The binder covers a surface of the Alba-like domain-containing protein from Blepharisma stoltei where a helix lies beside a set of strands. Hydrophobic side chains fill the middle, and charged ones line the helical side.

Target sequence: MESEDNTIKVSAKSNPGSYIFEGKEKLKSKGSVAFHAIGGSIVNAVRASERLIDLGYATLTKFETSCIDEKDFNGQPRKVYKVVLQLARTPDFDSIYDEFEKKRATKN

Starting binder, with 64 residues and two helices: MDYDEDDEEWNKFMSSFDGILNSMLNSFLSALSSSGSSDAEEAFRAFIRRLFALIRFLRRLFRQ

A model of the two together, with the target as the first chain:
């Protein structure tokens, strides 16, 4: 695997369901997932993280914040706040994941 | 996609709050940028923790 294997960059425009799915797949393949979000994407990252935790797939293991110096379209400096939410799979992950896969298979 | 019907209804419910949640976040971040306080990072972390708690609270209301 290449660098940033467990990383998902969150967009404000994508629906949370796709991040929940991508997060589950990272948890399964890597054991952890790290949602990276800036500005308006932060709410989506928190929503996806909260859902994975609520379903029993994961716990929050790292919570990092930072401030990035950027320039707006006029060239004026501004600060952009970033969050990284890292989750690790729970001991129950496999059983919950397998039950979900059974439901998905029966819908076909 | 790969999420159940509760997620679809939950996402509809939450979409009515997305504008408010993003407005709260943006106002908070603007205040942080203006303050220049050494406590800015801890305040931001506390705000994100409260956002988690708020979303959990809304989920509990949704399930009632």
């Amino acid at each position: 695997m290449e660098s940033e294997d467990n990383t998902i960059k969150v967009s404000a425009k994508s629906n949370p369901g796709s991040y929940i799915f991508e997060g589950k797949e990272k948890l399964k393949s890597k054991g952890s997932v790290a949602f990276h979000a800036i500005g308006g994407s932060i709410v989506n990252a928190v929503r996806a993280s909260e859902r994975l935790i609520d379903l029993g797939y994961a716990t929050l293991t790292k919570f990092e914040t930072s401030c990035i110096d950027e320039k707006d379209f006029n060239g004026q400096p501004r600060k952009v706040y970033k969050v990284v939410l890292q989750l690790a799979r729970t001991p129950d992950f496999d059983s919950i994941y397998d039950e979900f896969e059974k439901k998905r298979a029966t819908k076909n | 996609m790969d999420y159940d019907e509760d997620d679809e209804e939950w996402n509809k419910f939450m979409s009515s709050f997305d504008g408010i949640l993003n407005s709260m976040l943006n106002s908070f971040l603007s205040a942080l940028s203006s303050s220049g306080s050494s406590d800015a990072e801890e305040a931001f972390r506390a705000f994100i923790r409260r956002l988690f708690a708020l979303i959990r609270f809304l989920r509990r209301l949704f399930r009632q």

All structures and binding outcomes here are computed predictions, and none is measured. The starting binder, our first lead, sets Phe44, Ile48, Leu51 and Phe52 against a patch that includes the target's Ile42, Val46, Phe63 and Tyr81.

## Variant 1

With Leu25 to Asn, Glu41 to Asn, Arg45 to Leu and Phe52 to Arg, predicted binding is on par with the current lead, which stays. Leu45 still packs on the target's Phe63 but loses the hydrogen bond to its backbone, and Asn41 loses one to target Thr65. Arg52 trades some packing for a salt bridge to target Glu50, and Asn25 bonds to the target's Gly39 backbone. Gains and losses may cancel.

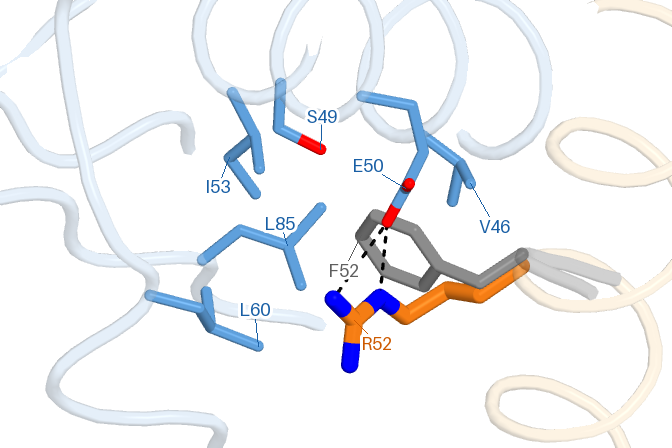
Phe52 to Arg near target Val46, Glu50 and Leu85, with the old side chain gray, the new one orange and target residues blue. Here and below, any dashes link polar atoms that lie close in one sampled model; a bond that most other predictions lack is treated as absent in the text.

## Variant 2

Leu29 to Asp, Arg45 to Ile and Ile48 to Tyr bring a large predicted loss of affinity. No reliable pose emerges. Leu29 normally touches the target's Tyr81 and the other two its Phe63, so a misplaced charge or crowding could be responsible.

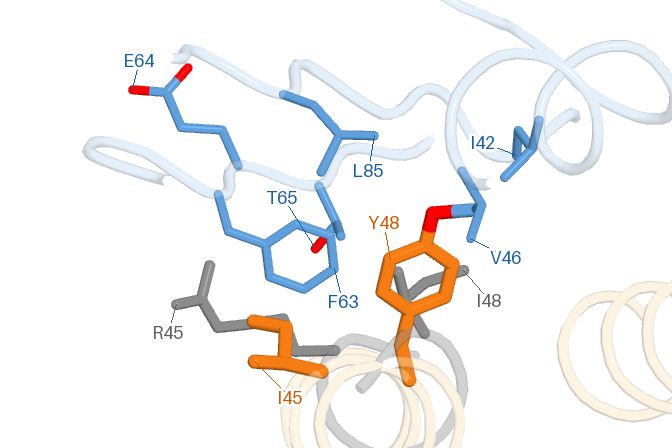
Arg45 to Ile and Ile48 to Tyr near target Phe63 and Thr65.

## Variant 3

Modeling suggests that with Arg56 to Ser the binder retains its affinity. Arginine packs against the target's Glu50, whereas serine hardly reaches it, so that contact seems dispensable.

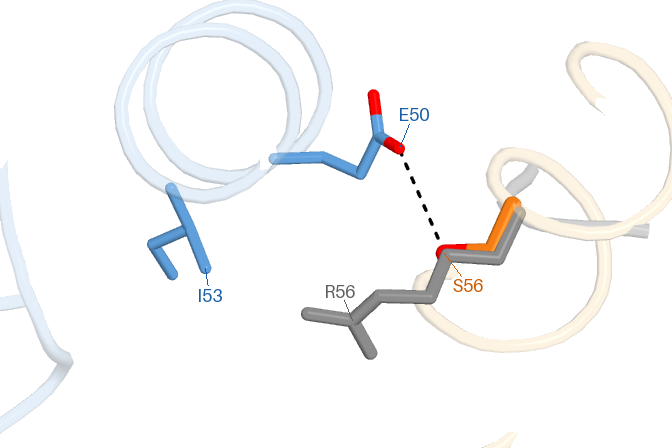
Arg56 to Ser near target Glu50 and Ile53.

## Variant 4

Arg56 to Asn has little predicted effect on binding. Asparagine also just grazes the target's Glu50, reinforcing the impression that neither length nor positive charge is needed here. The lead keeps Arg56.

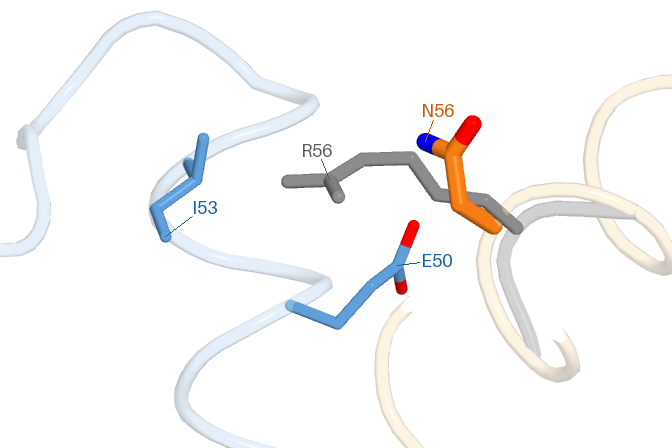
Arg56 to Asn near target Glu50 and Ile53.

## Variant 5

Following Trp10 to Tyr, the binder is predicted to bind more strongly, and this becomes the current lead. Tryptophan makes no steady contact, while tyrosine packs on the target's Arg51, perhaps because the smaller ring fits better along the arginine. Binder Ser15 also gains a hydrogen bond to target Arg47.

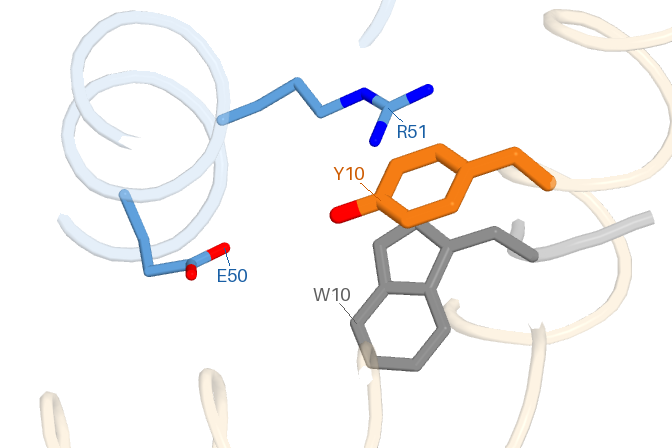
Trp10 to Tyr near target Glu50 and Arg51.

## Variant 6

Ile55 to Asp leaves the binder likely on par with the current lead in the model, and is not kept. Aspartate gives up packing on the target's Val46 but forms a salt bridge with its Arg47. This position borders greasy and charged surfaces and apparently can use either.

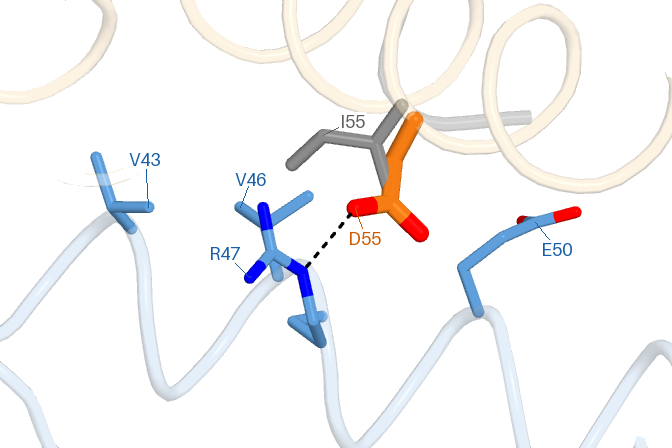
Ile55 to Asp near target Val46, Arg47 and Glu50.

## Variant 7

Ser15 to Tyr, Phe44 to Tyr, Arg45 to Val and Arg49 to Phe cause a steep fall in predicted affinity. The model cannot place the binder with confidence. In the lead, these positions contact the target's Arg47, Tyr81 and Phe63, among others, so several regions are disturbed at once and no single change can be blamed.

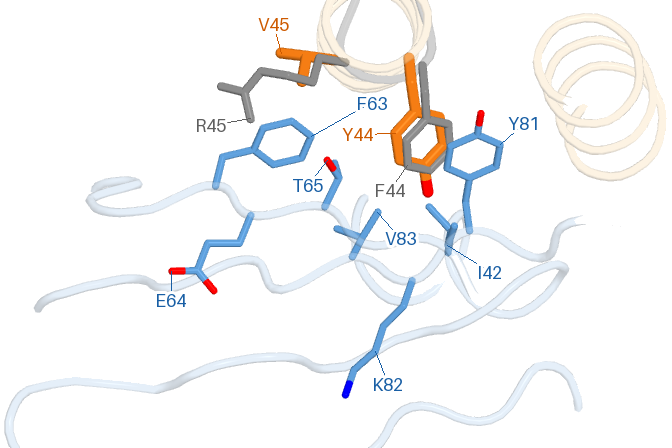
Phe44 to Tyr and Arg45 to Val near target Ile42, Phe63, Thr65 and Tyr81.

## Variant 8

With Phe44 to Leu, modeling indicates that affinity is retained. Leucine keeps the target's Thr65 and Tyr81, loses Ile42 and Lys82, and picks up Val83. Hydrophobic bulk seems sufficient without a ring, though Phe44 stays in the lead.

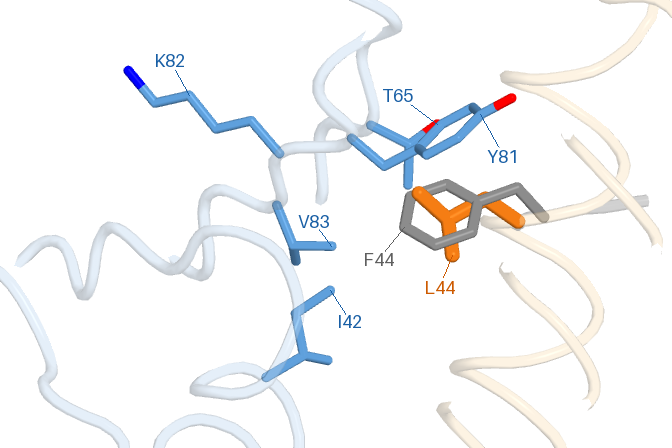
Phe44 to Leu near target Thr65, Tyr81 and Val83.

## Variant 9

Introducing Leu25 to Tyr, Leu32 to Ile, Arg45 to Tyr and Ile55 to Lys severely impairs predicted binding. There is no dependable pose to inspect. Lysine would sit near the target's Arg47, where aspartate is tolerated, so repulsion is plausible, but so is crowding by the new tyrosines.

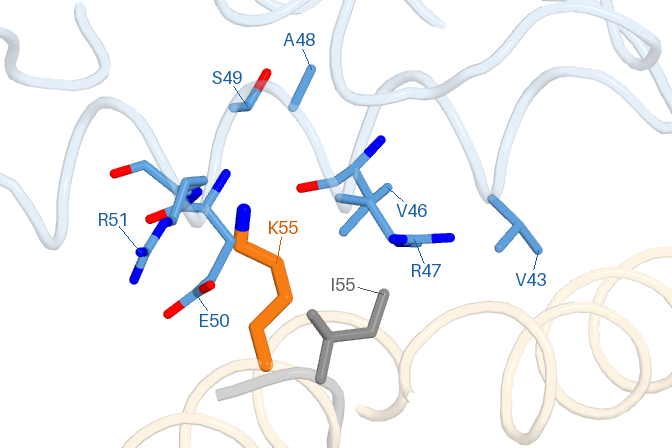
Ile55 to Lys, with the variant laid onto the earlier design's pose, near target Val46, Arg47 and Glu50.

## Variant 10

After Asn11 to Lys, the binder is expected to bind about as strongly as before, and the lead is unchanged. Both side chains only brush the target's Arg47, which may explain why the added charge matters little.

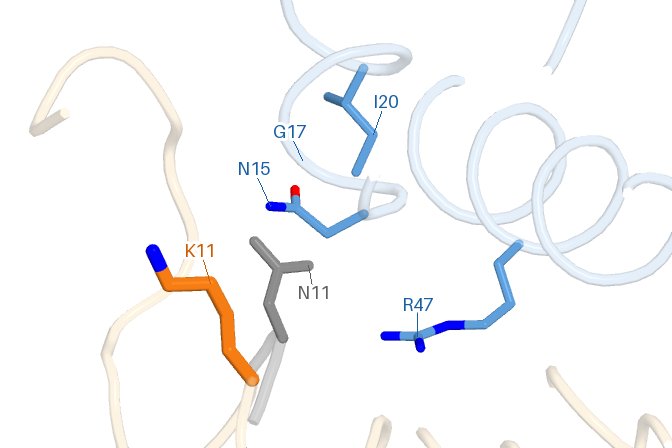
Asn11 to Lys near target Asn15, Gly17, Ile20 and Arg47.

## Variant 11

Leu25 to His makes the modeled binder likely looser than the current lead. Histidine keeps the packing on the target's Ile42 and adds a hydrogen bond to its Gly39 backbone, so the contacts alone do not explain the loss. A rigid, polar ring may be costly to bury here.

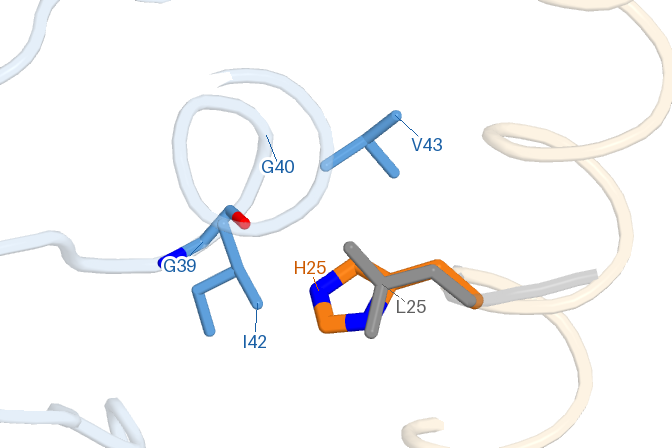
Leu25 to His near target Gly39, Gly40, Ile42 and Val43.

## Variant 12

Met14 to Val, Leu21 to Asn and Leu29 to Thr give a predicted loss of affinity. Val14 packs on the target's Arg47, while Asn21 and Thr29 still touch its Val43 and Tyr81. Smaller, polar side chains probably cover those hydrophobic partners less well than leucines do.

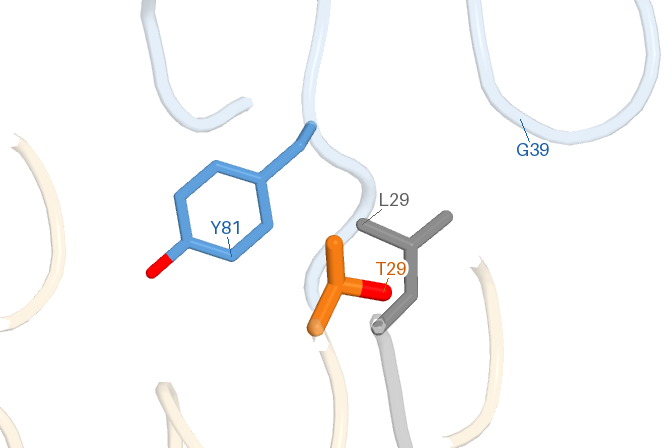
Leu29 to Thr near target Gly39 and Tyr81.

## Variant 13

Modeling suggests that with Tyr3 to Glu, Leu25 to Gly, Phe44 to His and Leu51 to Val, the binder loses affinity. Gly25 and His44 both let go of the target's Ile42, and Val51 offers less bulk to its Val46. Glu3 reaches target Leu55 and Phe100, but that apparently cannot offset a thinner hydrophobic center.

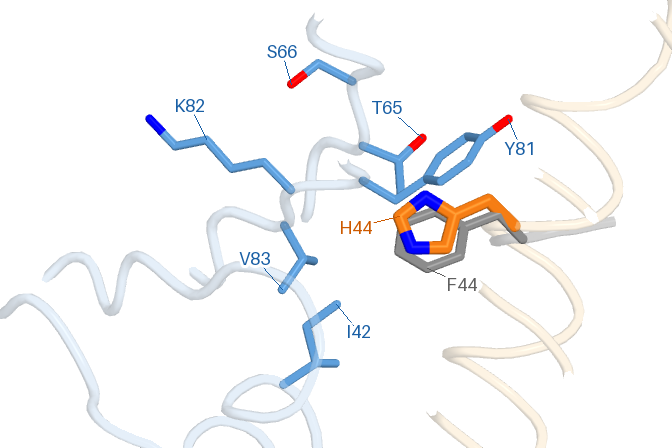
Phe44 to His near target Ile42, Thr65 and Tyr81.

## Variant 14

Together, Tyr3 to Phe, Glu5 to Asp and Asp7 to Glu improve predicted binding, giving a new lead. Phe3 packs on the target's Phe100, where tyrosine makes no steady contact. Glu7 preserves the salt bridge to target Arg51, and Asp5 remains unengaged. The aromatic contact is an appealing explanation, but it is not tested alone.

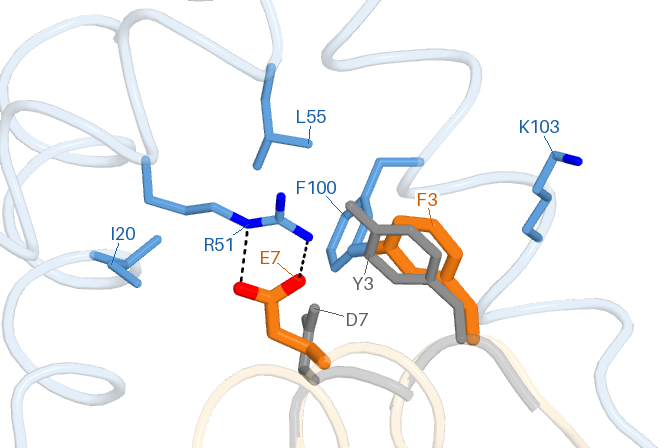
Tyr3 to Phe and Asp7 to Glu near target Arg51 and Phe100.

## Variant 15

Following Ser15 to Gly, predicted binding is about as strong as before, and the lead keeps serine. The hydrogen bond to the target's Arg47 disappears, as does binder Phe3's contact with target Phe100, so neither looks essential.

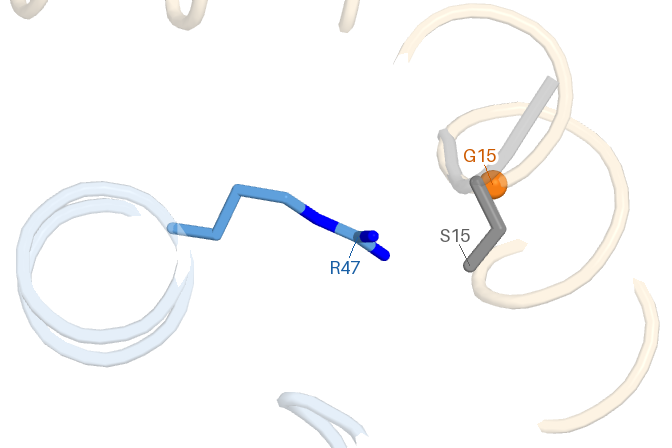
Ser15 to Gly near target Arg47.

## Variant 16

With Ala40 to Arg, the modeled binder is likely tighter than the current lead and replaces it. Alanine scarcely reaches the target's Tyr81, whereas arginine packs on both Tyr81 and Cys67. Binder Ser33 also gains a hydrogen bond to that tyrosine. The wider coverage seems to outweigh the like charge of target Lys79 nearby.

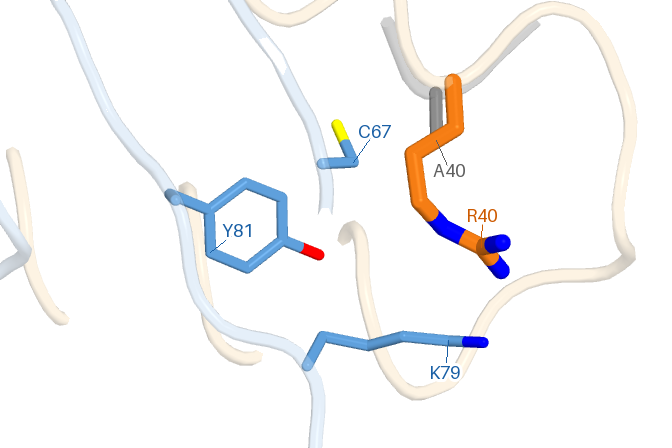
Ala40 to Arg near target Cys67, Lys79 and Tyr81.

## Variant 17

Asp18 to Glu, Glu41 to Met and Arg56 to Phe produce a large drop in predicted affinity. Glu18 loses the salt bridge to the target's Arg47, which also loses hydrogen bonds from binder Asn11 and Ser15. Met41 gives up a bond to the target's Cys67 backbone, and Phe56 barely meets its Glu50. Releasing Arg47 is a plausible cause, though the changes are not separated.

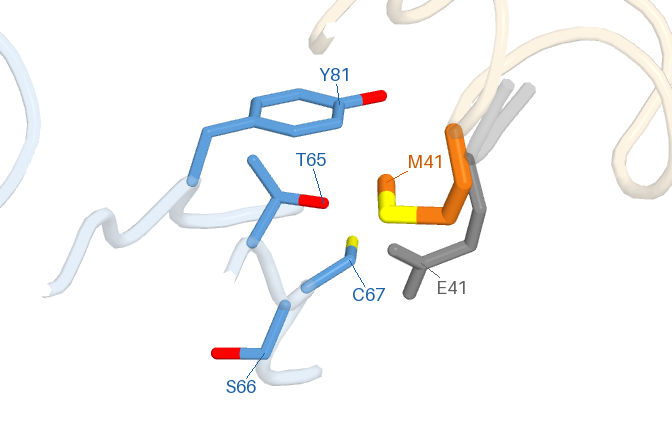
Glu41 to Met near target Thr65, Ser66, Cys67 and Tyr81.

## Variant 18

With Met1 to Ser, Asp4 to Thr, Leu25 to Val and Glu41 to Ala, modeling suggests a gain in affinity, and all are carried forward. The backbone of Ser1 now bonds to the target's Arg104, Thr4 packs on its Phe100 and Lys103, and binder Asp2 and Phe3 settle on target Phe21. Ala41 bonds through its backbone to target Thr65, while Val25 loosens its hold on target Ile42. A better seated N-terminus may account for the gain.

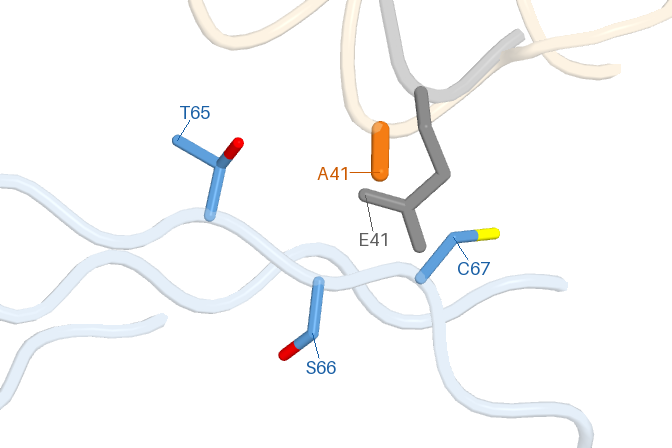
Glu41 to Ala near target Thr65, Ser66 and Cys67.

## Variant 19

Introduced into this lead, Ser15 to Gly has little effect on predicted binding and is not kept. The hydrogen bond to the target's Arg47 again goes without evident cost, perhaps because binder Asp18 still holds that arginine.

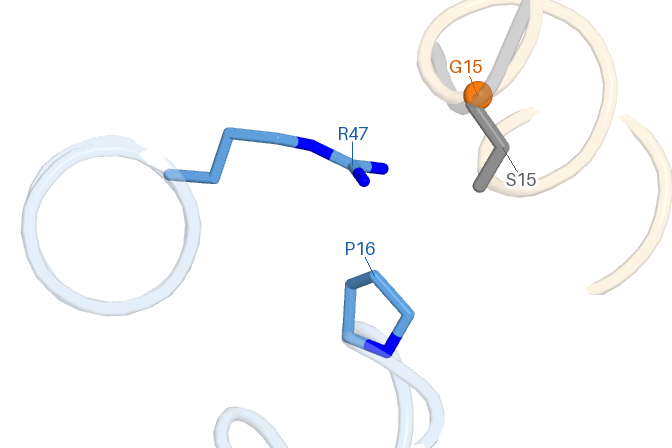
Ser15 to Gly near target Pro16 and Arg47.

## What the target asks of a binder

The best design is variant 18, which also carries the changes of variants 5, 14 and 16. It is predicted to bind far better than the starting binder, with a confidently modeled interface.

Final sequence: SDFTDDEEEYNKFMSSFDGILNSMVNSFLSALSSSGSSDRAEAFRAFIRRLFALIRFLRRLFRQ

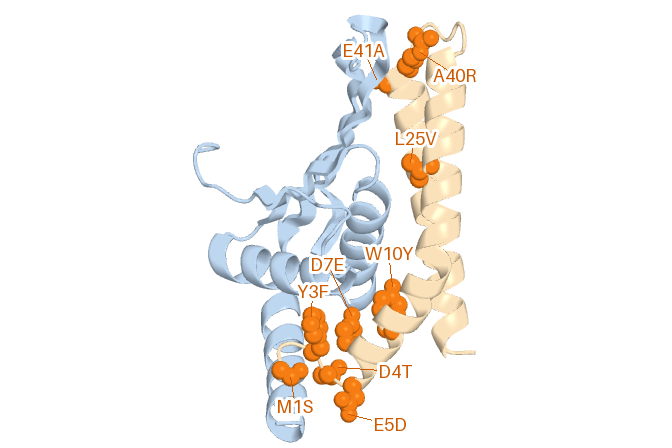
The final complex, with the target pale blue, the binder pale orange and side chains that differ from the start as orange spheres.

The predictions favor a hydrophobic center, with binder positions 21, 44, 48, 51 and 52 covering the target's Ile42, Val43, Val46 and Phe63. Position 44 accepts phenylalanine or leucine. Target Tyr81 is well served by binder leucines at 29 and 32 and the long Arg40.

On the charged side, they favor binder Asp18 against target Arg47, an acid at 7 and tyrosine at 10 against target Arg51, and binder Arg59 against target Glu50 and Asp54. An N-terminus resting on the target's Phe21 and Phe100 appears helpful. Binder positions 11, 15, 55 and 56 tolerate the single changes tried.

The clearest thing to avoid is histidine at binder position 25, where leucine or valine serves. With less certainty, since these changes come only in combination, the predictions also argue against polar replacements for binder Leu21 and Leu29, lengthening Asp18, and reworking several residues over the target's Phe63 at once.